Reading a nanobody interface on a bacterial amidase

The surface this nanobody covers is mostly helical. Three stretches of the target's chain meet there, bringing together aromatic rings, prolines and charged side chains. The target is an N-acetylmuramoyl-L-alanine amidase from Thermoactinomycetaceae, or possibly one domain of it.

Target sequence: MERRICIDPGHGGADTGVIAFGLEEKEICLDIACRVREYLSMQGVEGRLTRSEDVALTWLERARRAEEFEAEVMISLHLSGSSDHQDSGFESYIGGCAGLTERSLQSWLHNHIAAFFRPFGIWDRGKKYDSTGAFPLLDEAVCPVIQLQLFFLTHPEEKRWCRHRPFREALAYAIAEGAIALLQQKSVK

Starting nanobody: EVQLLESGGGLVQPGGSLRLSCAASGRTVSILIMAWFRQAPGKERELVSEISISGSTHYADSVKGRFTISRDNSKNTLYLQMNSLKPEDTAVYYCNAITLRGFNFEDYWGQGTLVTVSS

The two are predicted to dock like this:
Amino acid sequence: MERRICIDPGHGGADTGVIAFGLEEKEICLDIACRVREYLSMQGVEGRLTRSEDVALTWLERARRAEEFEAEVMISLHLSGSSDHQDSGFESYIGGCAGLTERSLQSWLHNHIAAFFRPFGIWDRGKKYDSTGAFPLLDEAVCPVIQLQLFFLTHPEEKRWCRHRPFREALAYAIAEGAIALLQQKSVK
Amino acid sequence: EVQLLESGGGLVQPGGSLRLSCAASGRTVSILIMAWFRQAPGKERELVSEISISGSTHYADSVKGRFTISRDNSKNTLYLQMNSLKPEDTAVYYCNAITLRGFNFEDYWGQGTLVTVSS
């Protein structure tokens, strides 16, 4: 009960996120976030979602909810999309103003999730910074924020995982394991 | 290896209720999802409902609101409470478990239990 992680399912409500092949980013992110929260709970870590319903939130509301929860870290869940439907792979972002602490946390979480993705054919696009300020949440939240771009909803091969219920469950477990490992690293001096 | 044993099927009148059970044994810690499928004579097997280790559930539209899936983690047992049964629900009901072994998803199936809804 003392360790707290905020899980931020991207988009919501009228903000659908990427739409492709009859799938909506907002729905996929919420579903995975709910599964992650339950896995965290099984390991004695309190997880709280920025939204547990199909509602729109601004980045400021997401930041406020993480602060009210006193989250040690926020993990923001997104899918990628591209007009080039051959774009594929997993990537993560931290804020453009991030320091060594945020970079260390990103590395632990990213590498764990990338290892999960590799045998499923989802390649590692790398750890990145939001140098353009496109995602104000990443620099403006009180706690560190790591944004995961899980894979491309617009990619015909990768989108199939969105409908594969066992894959969603396994991915949620991998994210929760990575988040727990990340907390252990924050505790080490 | 996971072994699944269904019970609770039988003959019931329209509007009646039944509760199906599925006991899982073997390497149950590797089970990600448990599900009920059904197959009527001459038809393809179809998903009825599923529940994951994390508690996520899904229901086929034809049973939504009438059937409730649950699992007892302490007994590794899956249940299906079926209410307001219709003749269209007549089928052999199969328990299914999905595991991830290494990098392969594997399905395990029970032998099935017959549900007959008839006046």

The structures and binding effects described here are computed predictions, and none has been measured. Numbering runs sequentially along each chain, with no antibody scheme. Each trial applies script-chosen substitutions to the best design so far, the incumbent, and is compared with it.

Is L100N predicted to make a stronger binder, a weaker one, or no difference? Leu100, in the nanobody's CDR3 loop, only grazes the target's Ala170. The prediction is a much weaker binder, with no dependable bound structure. So slight a contact explains little, though polar asparagine may be a poor fit for greasy surroundings.

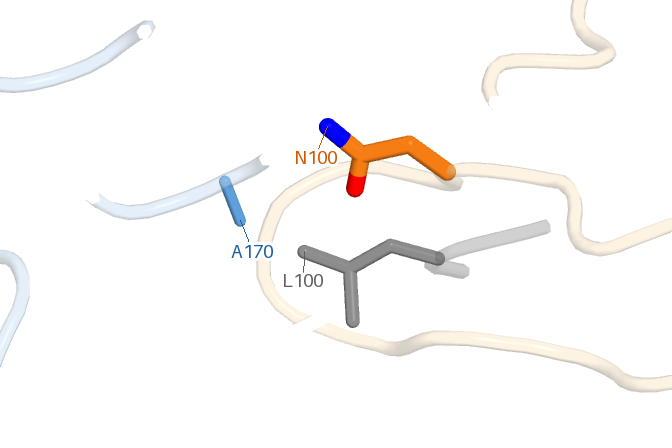
L100N beside the target's Ala170, with the old side chain gray, the new one orange and target residues blue. Only one of the repeated predictions is pictured each time, with dashes for its possible hydrogen bonds; only those that persist from model to model count as bonds in the text.

How does L100F, which puts an aromatic ring at that same spot near the target's Ala170, compare with the incumbent? It is predicted to fall far short, and its placement is uncertain. Staying hydrophobic is apparently not enough in this design, and the contacts do not say why.

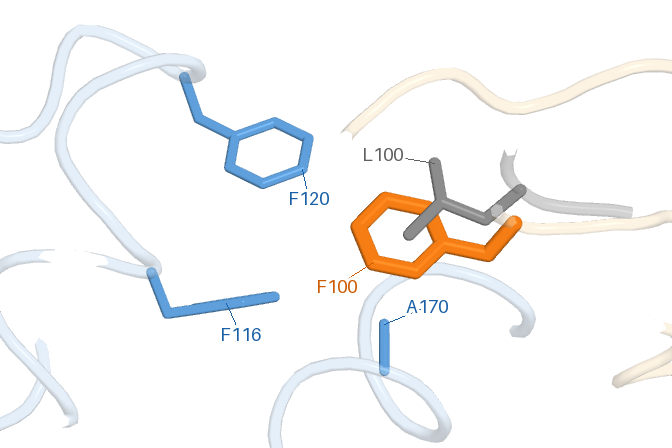
L100F with the target's Phe116, Phe120 and Ala170.

What happens to binding with L32I, F103Y and F105H together? Leu32 in CDR1 brushes the target's Pro166, Glu169 and Ala170. In CDR3, Phe103 rests on the target's Pro119, and Phe105 nestles among its Phe120, His164, Pro166 and Phe167. Predicted binding drops sharply, and no clear pose emerges. Both ring changes add polarity at largely nonpolar contacts, a plausible cost, but the three effects cannot be separated.

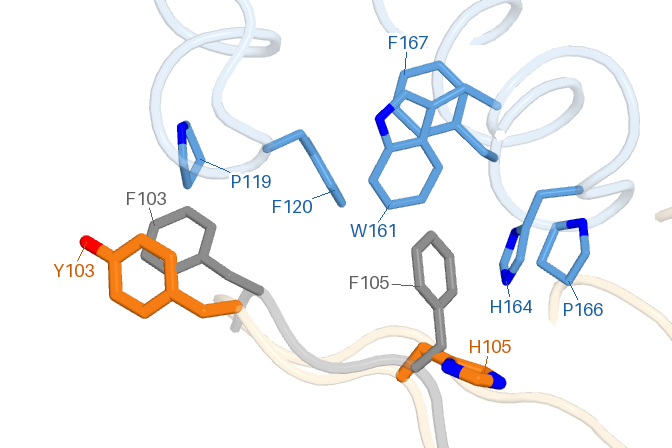
F105H and F103Y overlaid on the incumbent's pose, near the target's Pro119, Phe120, His164, Pro166 and Phe167.

Would S52Y with F105V be predicted to raise or lower binding? Ser52 in CDR2 hydrogen bonds to the target's Glu169, while Phe105 occupies the patch around the target's Phe120 and Phe167. The pair is expected to lower it a great deal, leaving no trustworthy complex. Tyrosine may be too long to replace serine's bond and valine too small to replace the ring, and either could be responsible.

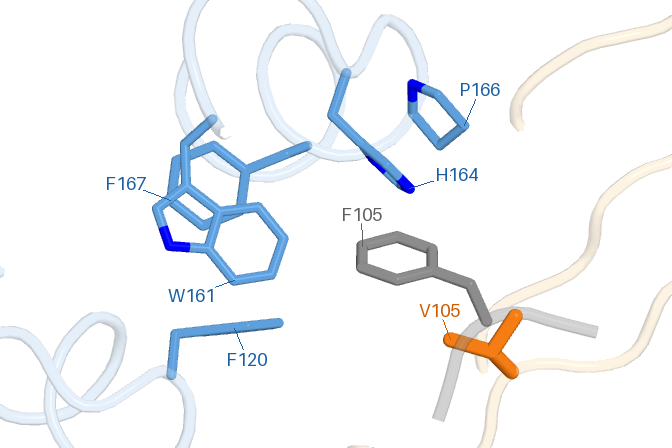
F105V overlaid on the incumbent's pose, near the target's Phe120, His164, Pro166 and Phe167.

Is the combination of L32V, S56D and I98L modelled as stronger, weaker or unchanged? Leu32 skims the target's Pro166, Glu169 and Ala170, Ser56 in CDR2 hydrogen bonds to its Arg35, and Ile98 in CDR3 leans on its Pro166. Far weaker, by prediction, with no settled pose. Aspartate might seem a natural partner for arginine, but any benefit is invisible alongside two reshaped hydrophobic side chains.

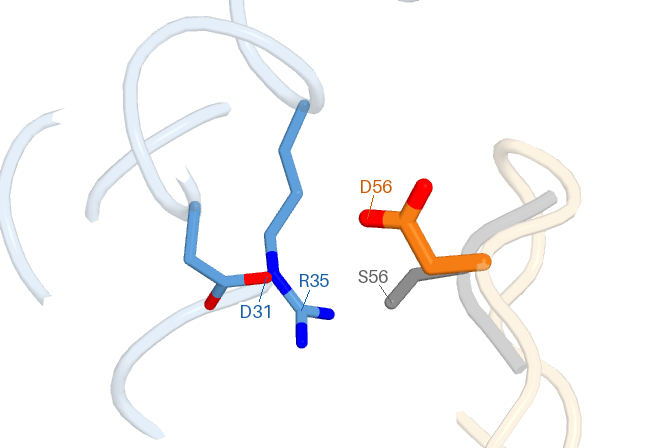
S56D overlaid on the incumbent's pose, with the target's Asp31 and Arg35.

How does S52D fare on its own? The serine it replaces sits against the target's Glu169 and hydrogen bonds to it. The variant probably underperforms the incumbent badly, and cannot be placed with confidence. Aspartate would trade a hydrogen bond donor for a negative charge beside another negative charge. Along with the tyrosine variant, this suggests a need for a small, neutral donor.

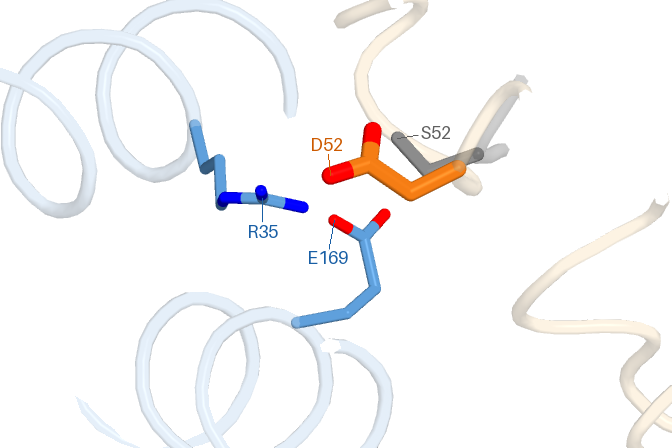
S52D overlaid on the incumbent's pose, with the target's Arg35 and Glu169.

What does F103Y alone do to binding? The original ring lies against the target's Pro119, and tyrosine adds only a hydroxyl. Computed binding goes down steeply, and the pose becomes unreliable. The hydroxyl may lack room or a polar partner. This substitution could by itself account for the earlier triple that included it.

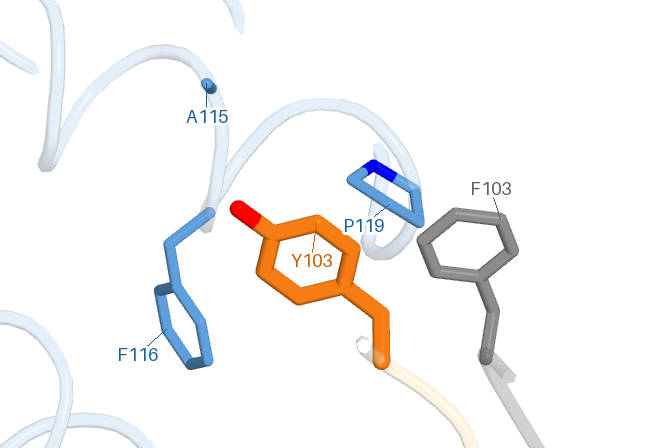
F103Y with the target's Ala115, Phe116 and Pro119.

Should L32F with I33M raise predicted binding or lower it? In CDR1, Leu32 lightly meets the target's Pro166, Glu169 and Ala170, and Ile33 presses against its Arg165 and Pro166. A large fall is expected, with no convincing complex. A bulky ring and a longer, floppier chain might disturb the fit over the proline, though neither is tested separately.

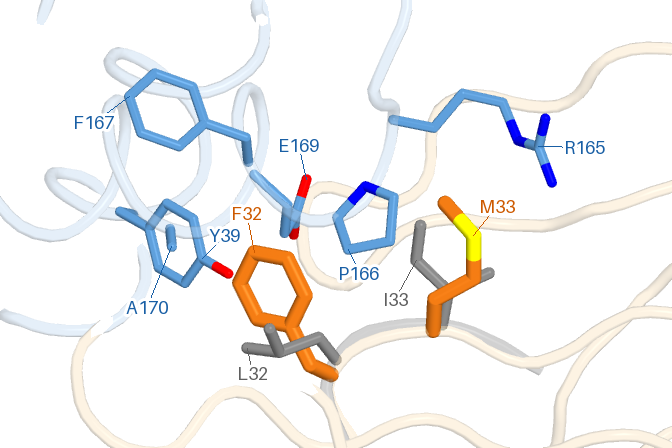
I33M and L32F overlaid on the incumbent's pose, near the target's Arg165, Pro166, Glu169 and Ala170.

Stronger, weaker or the same: where do the predictions put E50D? Glu50 in CDR2 forms a salt bridge with the target's Arg165. The variant is predicted to be much weaker, with no secure placement. Aspartate keeps the charge but is one carbon shorter, so the salt bridge probably depends on reach as well.

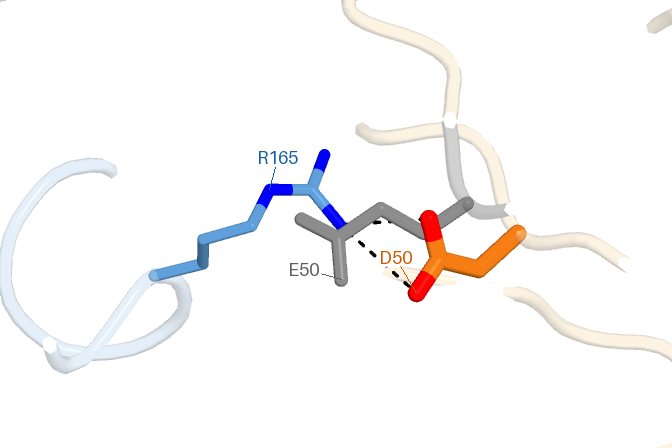
E50D with the target's Arg165.

How do L32Y and I98V together measure up? Both original residues touch the target's Pro166, Leu32 faintly and Ile98 more firmly. The pair probably trails the incumbent by a wide margin, and yields no credible pose. This is another loss involving a ring at position 32, which hints at crowding there without isolating it.

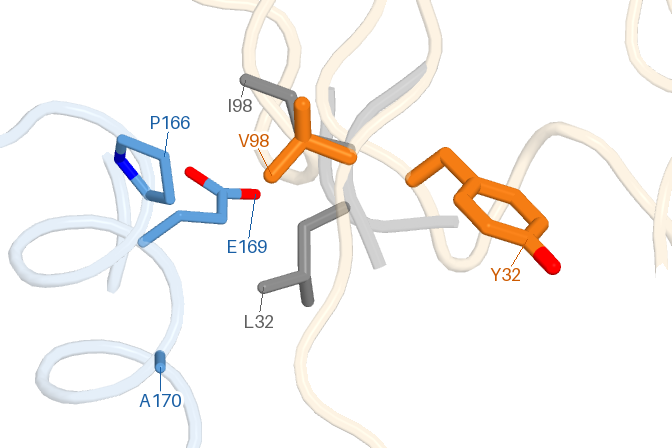
I98V and L32Y overlaid on the incumbent's pose, with the target's Pro166, Glu169 and Ala170.

Where does binding go with L32I, I33E and D107Y? Leu32 lies at the fringe of the target's Pro166, Glu169 and Ala170, Ile33 covers its Arg165 and Pro166, and Asp107 in CDR3 has no lasting contact. Modelled binding goes far down, with the pose left unresolved. One suspect is Glu33, which would put a charge where a hydrophobic side chain met the proline, but the trial cannot assign blame.

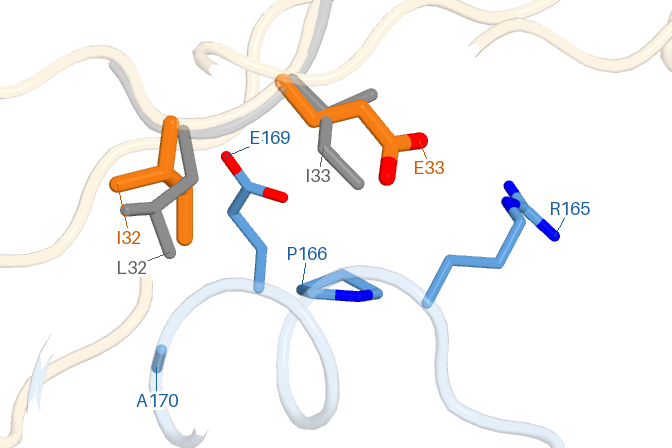
I33E and L32I overlaid on the incumbent's pose, with the target's Arg165, Pro166, Glu169 and Ala170.

Would I53R with L100F be expected to raise or lower binding? Ile53 in CDR2 sits against the target's Tyr39, and Leu100 just reaches its Ala170. The pair is predicted to lower it substantially, again without a firm pose. Since L100F alone already does poorly in this design, we learn little about arginine at position 53.

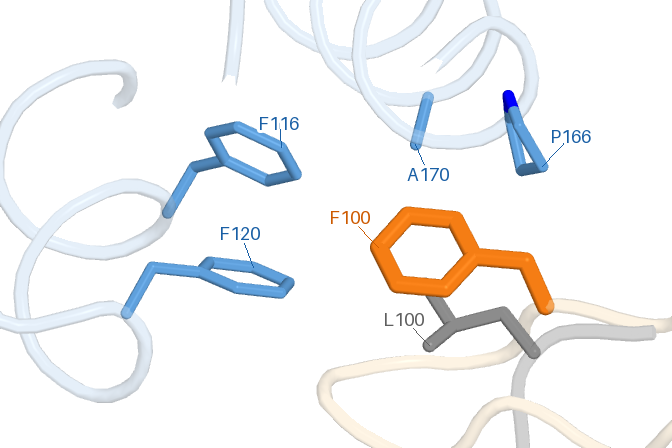
L100F overlaid on the incumbent's pose, with the target's Phe116, Phe120, Pro166 and Ala170.

Is S56I expected to give a stronger binder, a weaker one, or no change? Ser56 lies against the target's Arg35 and hydrogen bonds to it. The prediction is a stronger binder, and S56I joins the incumbent. Isoleucine gives up the hydrogen bond but still lies along Arg35, while the nanobody's Leu32 settles onto the target's Ala170. Arginine has a hydrocarbon stalk beneath its charged tip, and covering it may be worth more than a bond that water can supply.

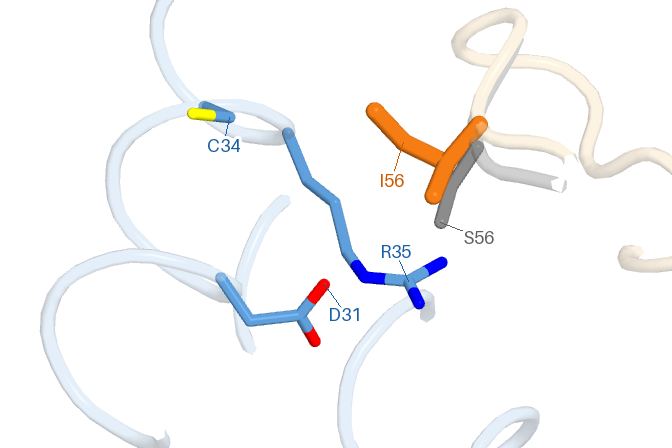
S56I with the target's Asp31, Cys34 and Arg35.

How do H58Y and I98V compare with this new incumbent? His58, on the CDR2 side, touches and hydrogen bonds to the target's Arg165, and Ile98 contacts its Pro166. The pair probably outperforms the incumbent, and both are carried forward. Tyr58 only grazes Arg165 here, while the smaller Val98 keeps the proline contact, so the contacts do not explain the gain and neither substitution can claim it. Valine's acceptability here does make L32Y the likelier culprit in their earlier pairing, although the background differs.

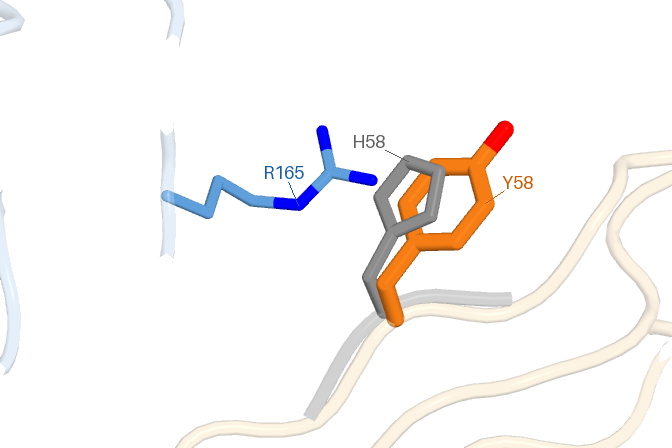
H58Y with the target's Arg165.

What happens to binding with S54P and F105I? Ser54 in CDR2 touches the target's Arg35 and Tyr39 and hydrogen bonds to its Glu169 through both backbone and side chain. Phe105 now contacts the target's Trp161 as well as Phe120, His164, Pro166 and Phe167. Predicted binding falls heavily, and the modelled interface shifts. Pro54 meets the target's Glu38, Tyr39 and Met42 but makes no bonds to Glu169, and the nanobody's Ile53 loses its backbone bond to that glutamate too. Ile105 gains the target's Ala170 but leaves Trp161 and His164. Proline has neither a backbone NH nor a hydroxyl to donate, which plausibly matters, though the lost ring may also contribute.

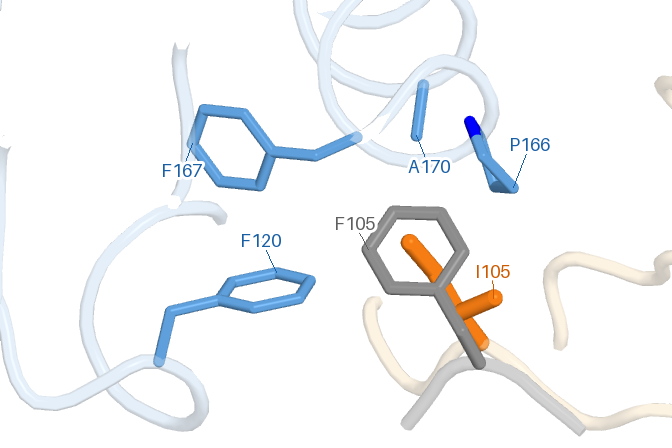
F105I with the target's Phe120, Pro166, Phe167 and Ala170, the previous binder overlaid on the new pose.

Would S54H with F105N be expected to raise or lower binding? These replace the same serine bonded to the target's Glu169 and the same ring lodged by its Phe120 and Phe167. They are predicted to lower it greatly, and no reliable pose is found. Histidine may be too large for serine's bonding geometry, while asparagine offers little to a hydrophobic patch.

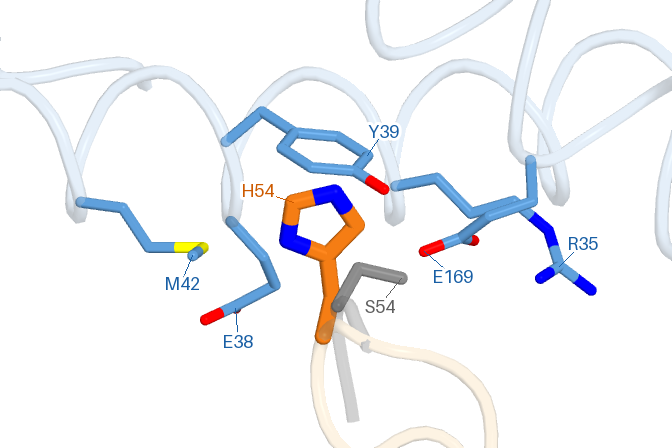
S54H overlaid on the incumbent's pose, with the target's Arg35, Glu38, Tyr39, Met42 and Glu169.

Is a variant with L32I, S54K and F105M predicted to be stronger, weaker or unchanged? Leu32 now rests fully against the target's Pro166, Glu169 and Ala170, with Ser54 and Phe105 holding the contacts just described. The variant is computed to be far weaker, with its placement in doubt. Lysine complements glutamate in charge and methionine is greasy, but they may not reproduce a short hydrogen bond and a flat ring. Positions 54 and 105 never change alone, so their separate roles remain inferences.

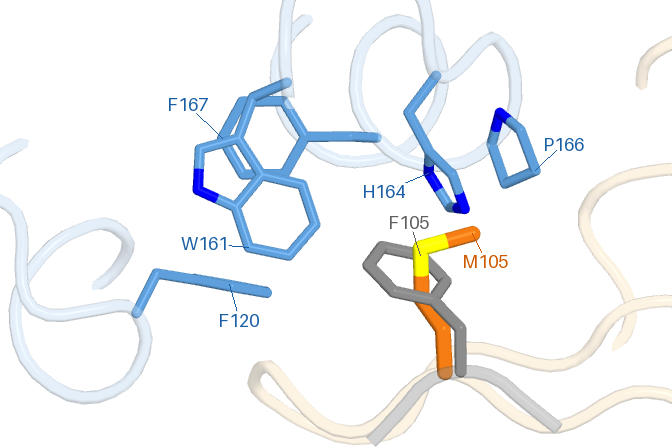
F105M overlaid on the incumbent's pose, with the target's Phe120, Trp161, His164, Pro166 and Phe167.

How does the combination of L32I, L100F and D107Y compare? In the incumbent, Leu32 contacts the target's Pro166, Glu169 and Ala170, Leu100 lies against its Phe120, and Asp107 has no regular partner. The combination probably outperforms the incumbent, and all three are kept. Ile32 retains Pro166 and Glu169, Phe100 spans Phe116, Phe120 and Ala170, and Tyr107 hydrogen bonds to the target's His164. The nanobody's Phe103 also gains Phe116, and its Phe105 exchanges Trp161 for Ala170. A fuller aromatic cluster and the new bond could both help. Each of these substitutions appeared in a losing variant earlier, L100F even by itself, so its value at least seems to depend on the surrounding sequence.

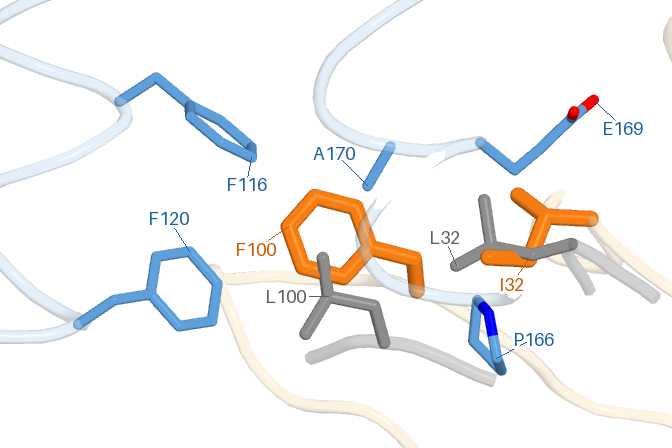
L32I and L100F with the target's Phe116, Phe120, Pro166, Glu169 and Ala170.

That variant is the best overall, carrying L32I, S56I, H58Y, I98V, L100F and D107Y. It is predicted to bind far better than the starting design, with a confidently modelled interface.

Final nanobody: EVQLLESGGGLVQPGGSLRLSCAASGRTVSIIIMAWFRQAPGKERELVSEISISGITYYADSVKGRFTISRDNSKNTLYLQMNSLKPEDTAVYYCNAVTFRGFNFEYYWGQGTLVTVSS

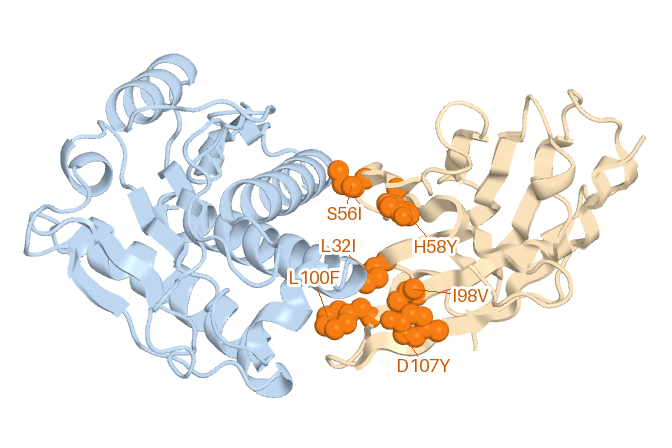
The final complex, with the target pale blue, the nanobody pale orange and side chains that differ from the start as orange spheres.

For this target, the predictions favor precise polar contacts beside a broad hydrophobic patch. The target's Glu169 suits small hydrogen bond donors, supplied by the nanobody's Ser52 and Ser54 and the backbone at 53 and 54. Its Arg165 suits a full-length glutamate at 50, with Tyr58 alongside in the final model. Nearby, isoleucines at 53 and 56 cover the target's Tyr39, Arg35 and Cys34.

Over the target's Pro166, the predictions favor branched aliphatic side chains at 32, 33 and 98. The patch formed by its Phe116, Pro119, Phe120, Phe167 and Ala170 takes phenylalanines at 103 and 105, joined by one at 100 only in the final combination, where Tyr107 also reaches the target's His164.

The clearest things to avoid, on these predictions, are a shorter acid at 50, a negative charge at 52, a hydroxyl on the ring at 103 and asparagine at 100. Rings at 32 and replacements for Ile33, Ser54 or Phe105 also fare poorly, though that evidence comes only from combined substitutions.